# Side-chain swaps in a nanobody modelled against a peptidylprolyl isomerase

Target, a eukaryotic peptidylprolyl isomerase: MQTTGSGIQYQVTKQGDGGAKPPKGTKVKAHYTGWLKGFNDGPAFDSSRTKGRFFEFQAGVGQVIPGWDEMICDMTKGEARNIILPPNMAYGSRGAGGVIPPNATLYFEMELVDF

Starting nanobody: EVQLVESGGGLVQAGDSLRLSCTASGRTSSVRRTAWFRQAPGKEREFVSVILLSDGRTDYADSVRGRFSISADSAKNTVYLQMNSLKPEDTAVYYCAVSGRSRFDDDYGLLYFLHWGQGTQVTVSS

Residues are numbered sequentially along each chain, not by an antibody scheme. All structures and binding outcomes here were computed, not measured.

The site on the target was a hydrophobic pocket formed by Tyr32, Phe55, Trp68, Tyr91 and Phe108. Around it lay a basic loop bearing Lys51 and Arg53, a second loop from Val61 to Ile65, and a third from Arg94 to Ile100. The binder approached mainly through its CDR3 loop, while its framework residues Arg45, Tyr95 and Trp116 rested on the target's third loop. Each trial altered the baseline, meaning the best design so far.

## The CDR3 leucines and their acidic flank

The first trial combined D107W and L111I, and the variant, modelled with the target, was seemingly a far weaker binder. The binder's Asp107 had formed a salt bridge with target Lys51, and its Leu111 had sat among the pocket's aromatic rings. With the charge removed and the leucine reshaped, no reliable pose emerged, and neither swap could be blamed individually.

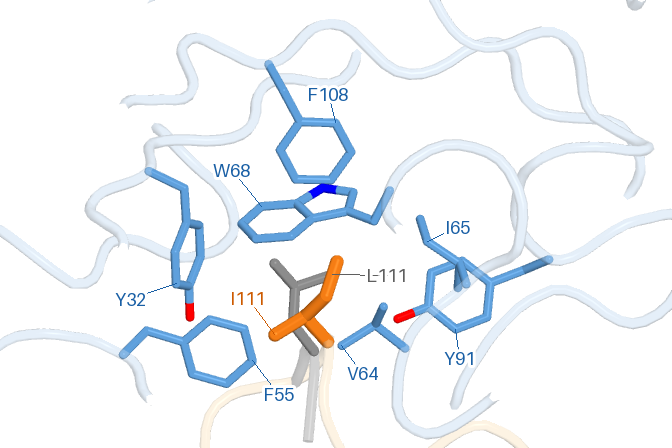
L111I beside target Tyr32, Phe55, Trp68 and Tyr91, with the old side chain gray, the new one orange and target residues blue. Each close-up shows one of several predicted models, with close polar atoms joined by dashes; the text goes by what most predictions agree on, which may be fewer bonds.

For D107T alone, the takeaway was that predicted binding deteriorated. The threonine only grazed target Arg53, and the salt bridge to Lys51 was gone. A neutral hydroxyl was presumably a poor substitute for a carboxylate beside this basic loop.

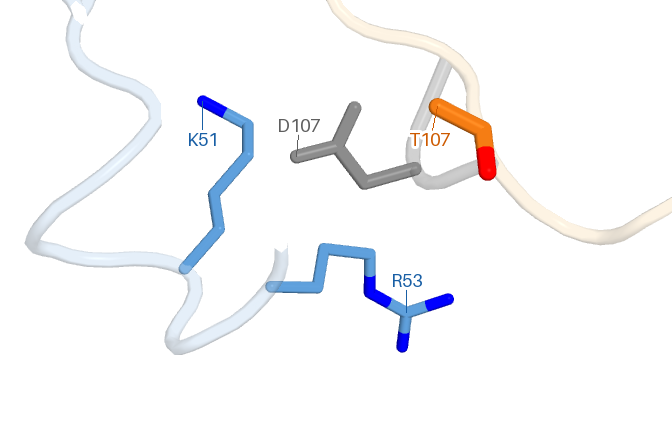
D107T with target Lys51 and Arg53.

L110Y left the binder's predicted hold much looser than the baseline's. Binder Leu110 had packed against target Phe45 and Ile100, while its backbone hydrogen-bonded to Asp46 and Tyr91. The variant could not be placed with confidence, perhaps because a long, rigid ring did not fit where leucine had.

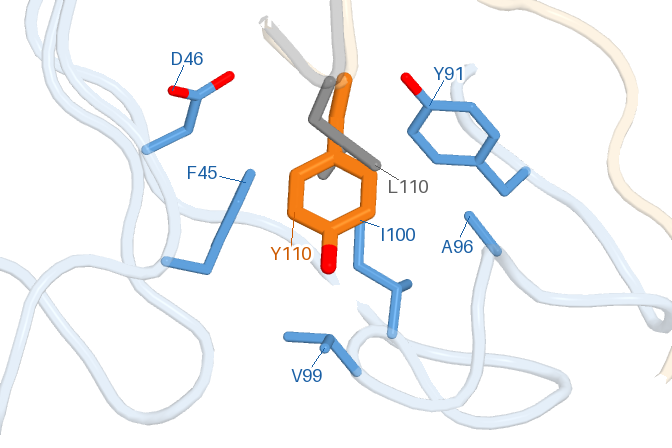
L110Y among target Phe45, Asp46, Tyr91 and Ile100.

The variant carrying D105L and L114N probably bound far worse. The binder's Asp105 had only brushed target Arg53, whereas its Leu114 had lain against Val64 and Ile65. A polar amide facing those greasy side chains was a plausible cause, but no dependable pose was found and the swaps were not separated.

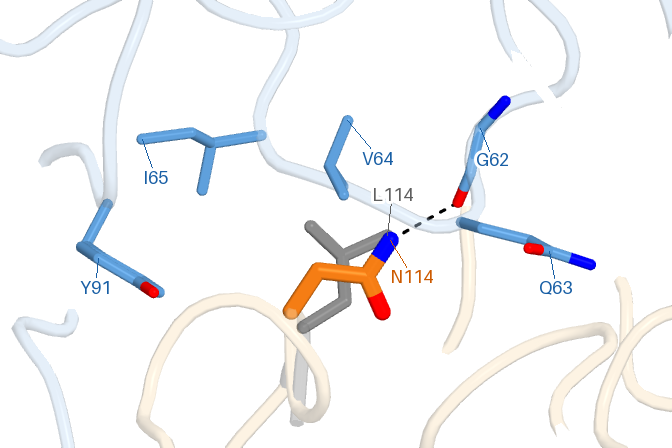
L114N near target Gln63, Val64 and Ile65.

Next to the baseline, the L110P and F113I variant was also predicted to bind far worse. Its placement was uncertain. Proline lacks a backbone NH and restricts the chain, so it may have disrupted both the hydrogen bonding and the packing of binder Leu110. Binder Phe113 had scarcely reached target Tyr91, though its replacement could also have contributed.

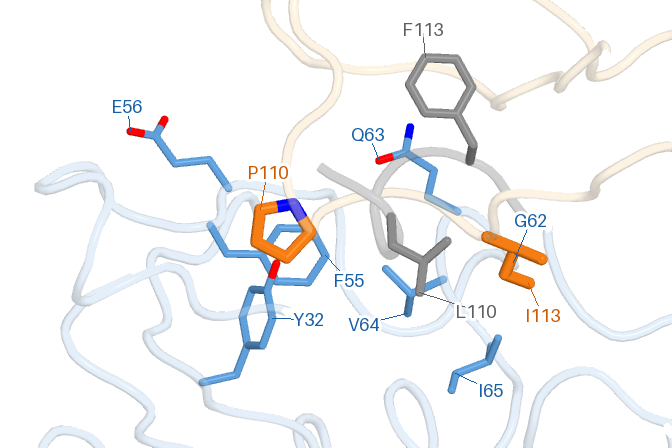
L110P and F113I laid onto the earlier design's pose, with target Tyr32, Phe55, Val64 and Ile65.

## The aromatic pocket and its rim

The Y112F variant looked, in the model, like a worse binder than the baseline. Binder Tyr112 had leaned on target Phe55 and hydrogen-bonded to the backbone of Glu56. Phenylalanine kept Phe55 and added Phe57 and Val64, but lost that bond. Nearby, binder Leu111 reached target Ile65 and traded its packing on Tyr91 for a backbone hydrogen bond. The extra packing apparently did not repay the loss of the hydroxyl on this ring.

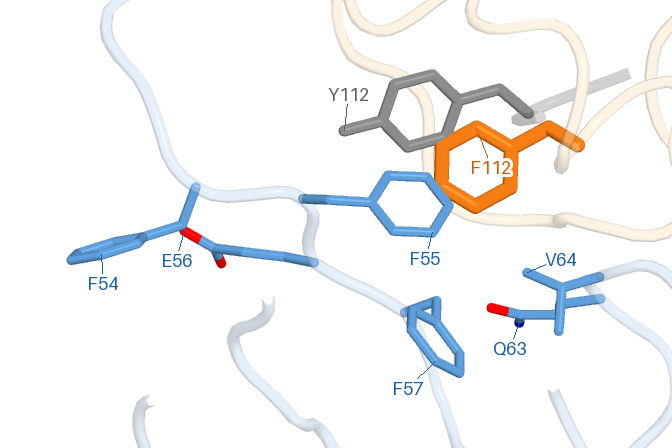
Y112F beside target Phe55, Glu56, Phe57 and Val64.

Modelled in the complex, L110K was seemingly a far weaker binder. It put a charge where leucine had met target Phe45 and Ile100, and no convincing pose resulted. Together with tyrosine, lysine suggested that this position needed a compact, nonpolar side chain.

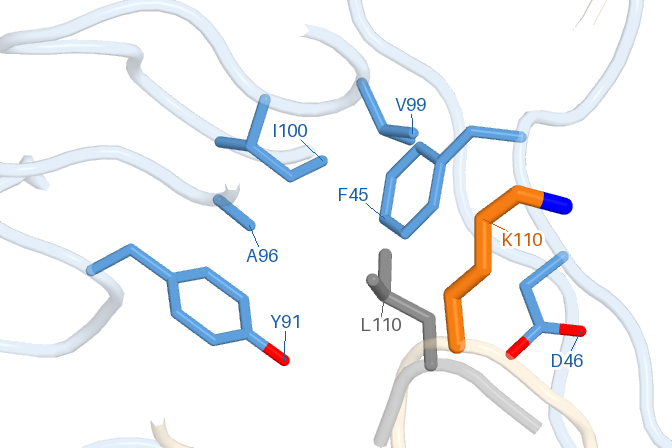
L110K among target Phe45, Asp46, Val99 and Ile100.

The verdict on D107L was that predicted binding deteriorated sharply. Leucine made no lasting contact in place of the salt bridge to target Lys51. The binder's Arg101 also lost its hydrogen bond to the backbone of target Glu56, and its Leu111 shifted from target Tyr91 to Ile65. As with threonine, the missing charge was the likely cause, and a wholly nonpolar residue seemed to suit the spot even less.

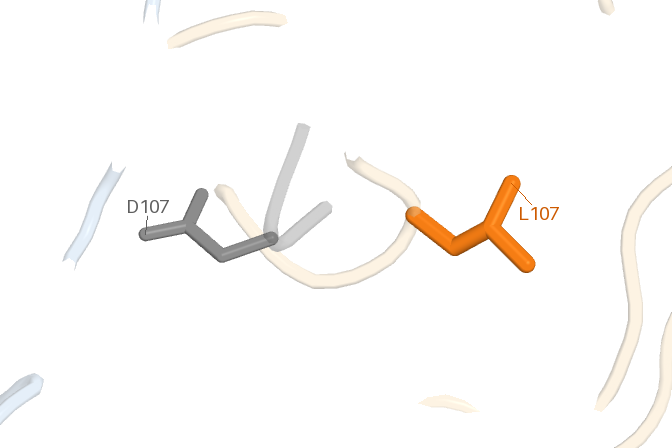
D107L with the old binder laid onto the new pose, where no target residue is close enough to be drawn.

L111E left the computed hold on the target far looser. No trustworthy pose replaced the one in which binder Leu111 filled the aromatic pocket. Burying a carboxylate there would strip it of water, a cost the surrounding rings were unlikely to offset.

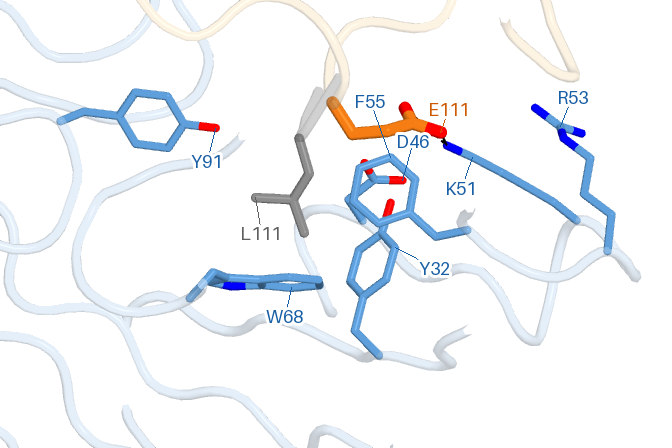
L111E with target Tyr32, Phe55, Trp68 and Tyr91.

The variant with D105W and L111F probably bound much worse, and its pose was likewise unresolved. Phenylalanine preserved the hydrophobicity of binder position 111 but may have been too large for the pocket. The bulky tryptophan, replacing an aspartate at the fringe of target Arg53, could also have been responsible.

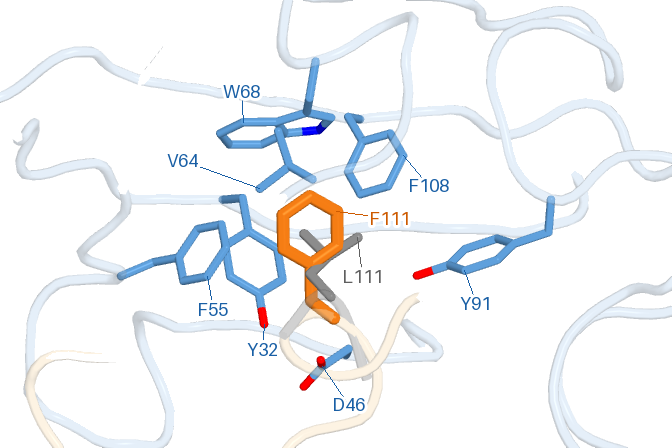
L111F with target Tyr32, Phe55, Trp68 and Phe108.

## CDR3 along the target's Phe55 and Val61–Ile65 loop

Next to the baseline, the G109P variant was predicted to bind better. Binder Gly109 had made only glancing contact with target Asp46 and Lys51, whereas proline packed against Phe55. The binder's Leu110 gained target Val99, and its Leu111 gained Ile65 while exchanging packing on Tyr91 for a backbone hydrogen bond. That Leu111 shift had also accompanied Y112F, so the benefit more likely came from the added packing and a stiffer loop. G109P was carried forward.

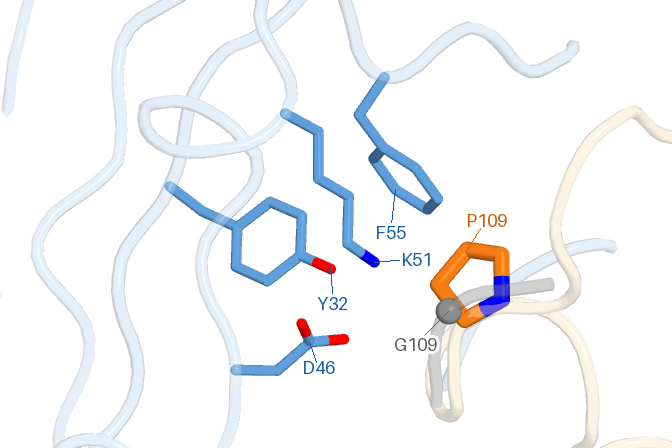
G109P beside target Asp46, Lys51 and Phe55.

G100R looked, by prediction, like a better binder than this new baseline. The binder's glycine had hardly reached target Gly62 and Gln63. Arginine lay along both and hydrogen-bonded to the backbone of Val61, while binder Tyr95 picked up contact with target Gly98. A long side chain with a polar tip seemed well suited to this exposed backbone, and the swap was retained.

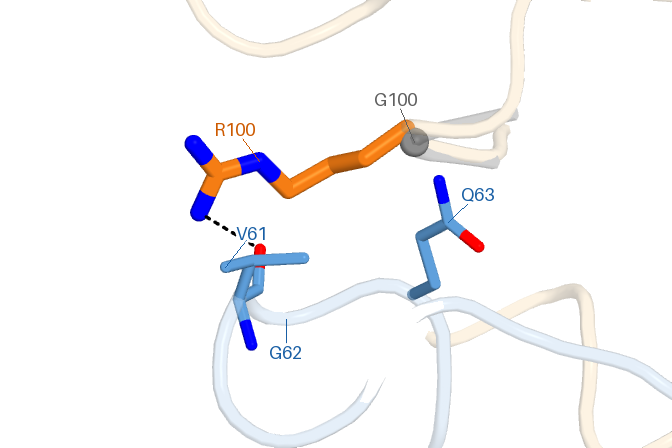
G100R with target Val61, Gly62 and Gln63.

With Y112L and L114P together, the modelled variant was seemingly a stronger binder. Binder Leu112 stayed against target Phe55 but gave up the hydrogen bond to Glu56. Binder Leu114 had by then packed only on target Val64, and proline extended this to Gln63 and Ile65. The bond lost with Y112F was therefore not indispensable, although neither swap could be credited alone. Both entered the baseline.

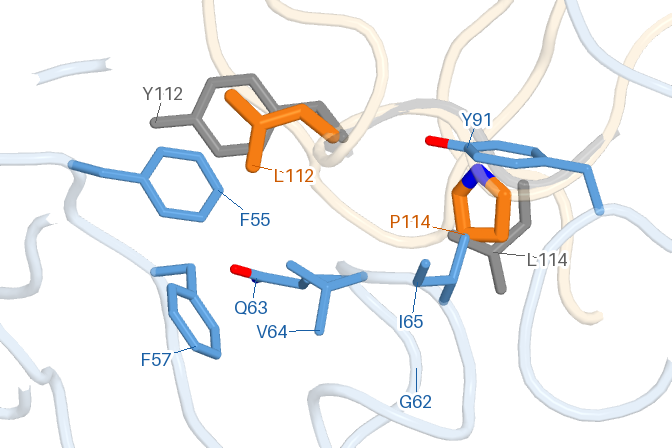
L114P and Y112L with target Phe55, Gln63, Val64 and Ile65.

## The basic loop and the pocket interior

For D106K combined with P109G, predicted binding deteriorated markedly. Binder Asp106 had formed a salt bridge with target Arg53, and binder Pro109 had rested on Phe55. Neither replacement kept a stable contact, and binder Arg101 lost a hydrogen bond to target Gln63. Reversing a charge beside the basic loop and restoring a flexible glycine probably both hurt, in unknown proportions.

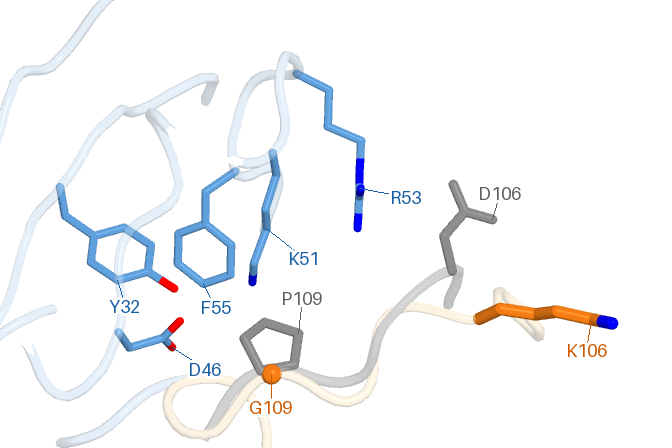
P109G and D106K with target Lys51, Arg53 and Phe55.

L111I, now on its own, left the predicted hold looser than the baseline's. Isoleucine kept the backbone hydrogen bond to target Tyr91 and the packing on Phe55, Ile65, Trp68 and Phe108, but exchanged Tyr32 for Val64. Branching nearer the backbone evidently fitted the pocket less well. The milder decline hinted that D107W had contributed in the first trial, though the baselines differed.

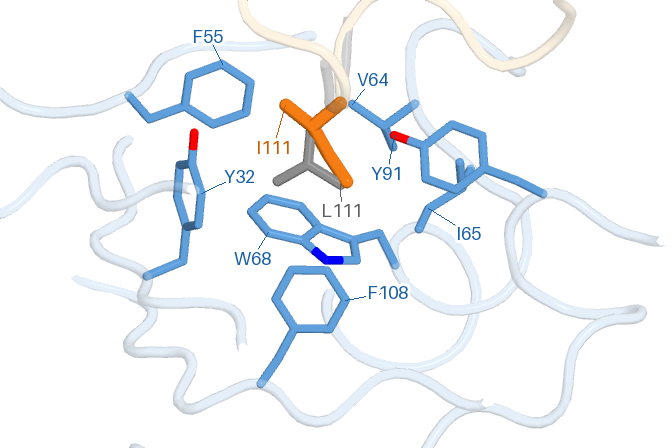
L111I with target Tyr32, Phe55, Val64 and Trp68.

## The interface as a whole

The best design carried G100R, G109P, Y112L and L114P. It had a confidently modelled interface and was predicted to bind far better than the starting nanobody.

Final nanobody: EVQLVESGGGLVQAGDSLRLSCTASGRTSSVRRTAWFRQAPGKEREFVSVILLSDGRTDYADSVRGRFSISADSAKNTVYLQMNSLKPEDTAVYYCAVSRRSRFDDDYPLLLFPHWGQGTQVTVSS

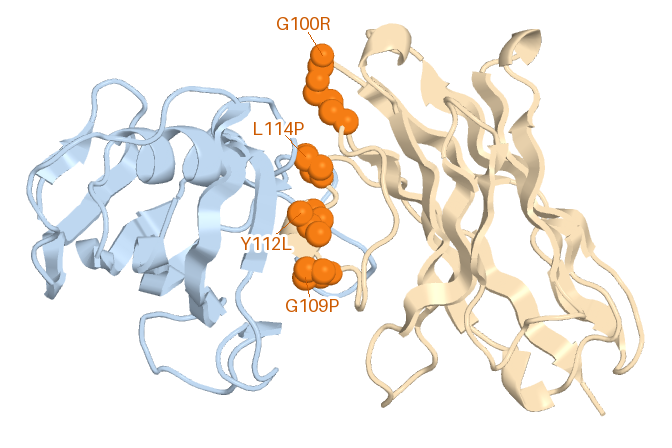
The final complex, with the target pale blue, the binder pale orange and side chains that differ from the start as orange spheres.

The predictions favored an interface built on two binder leucines: Leu111 in the aromatic pocket and Leu110 against target Phe45, Val99 and Ile100, both with backbone hydrogen bonds to Tyr91. Facing target Lys51 and Arg53, they favored aspartate at binder position 107 and probably at 106. Around this core they preferred proline at 109 against target Phe55, arginine at 100 reaching the backbone of target Val61, and the pairing of Leu112 and Pro114 along the target's hydrophobic rim. The binder's framework contacts persisted but were never tested.

The predictions disfavored charge at either central leucine, tyrosine at 110, isoleucine at 111, phenylalanine in place of Tyr112, and a neutral residue at 107. On the weaker evidence of paired swaps, they also argued against proline at 110, phenylalanine at 111, asparagine at 114 and lysine at 106.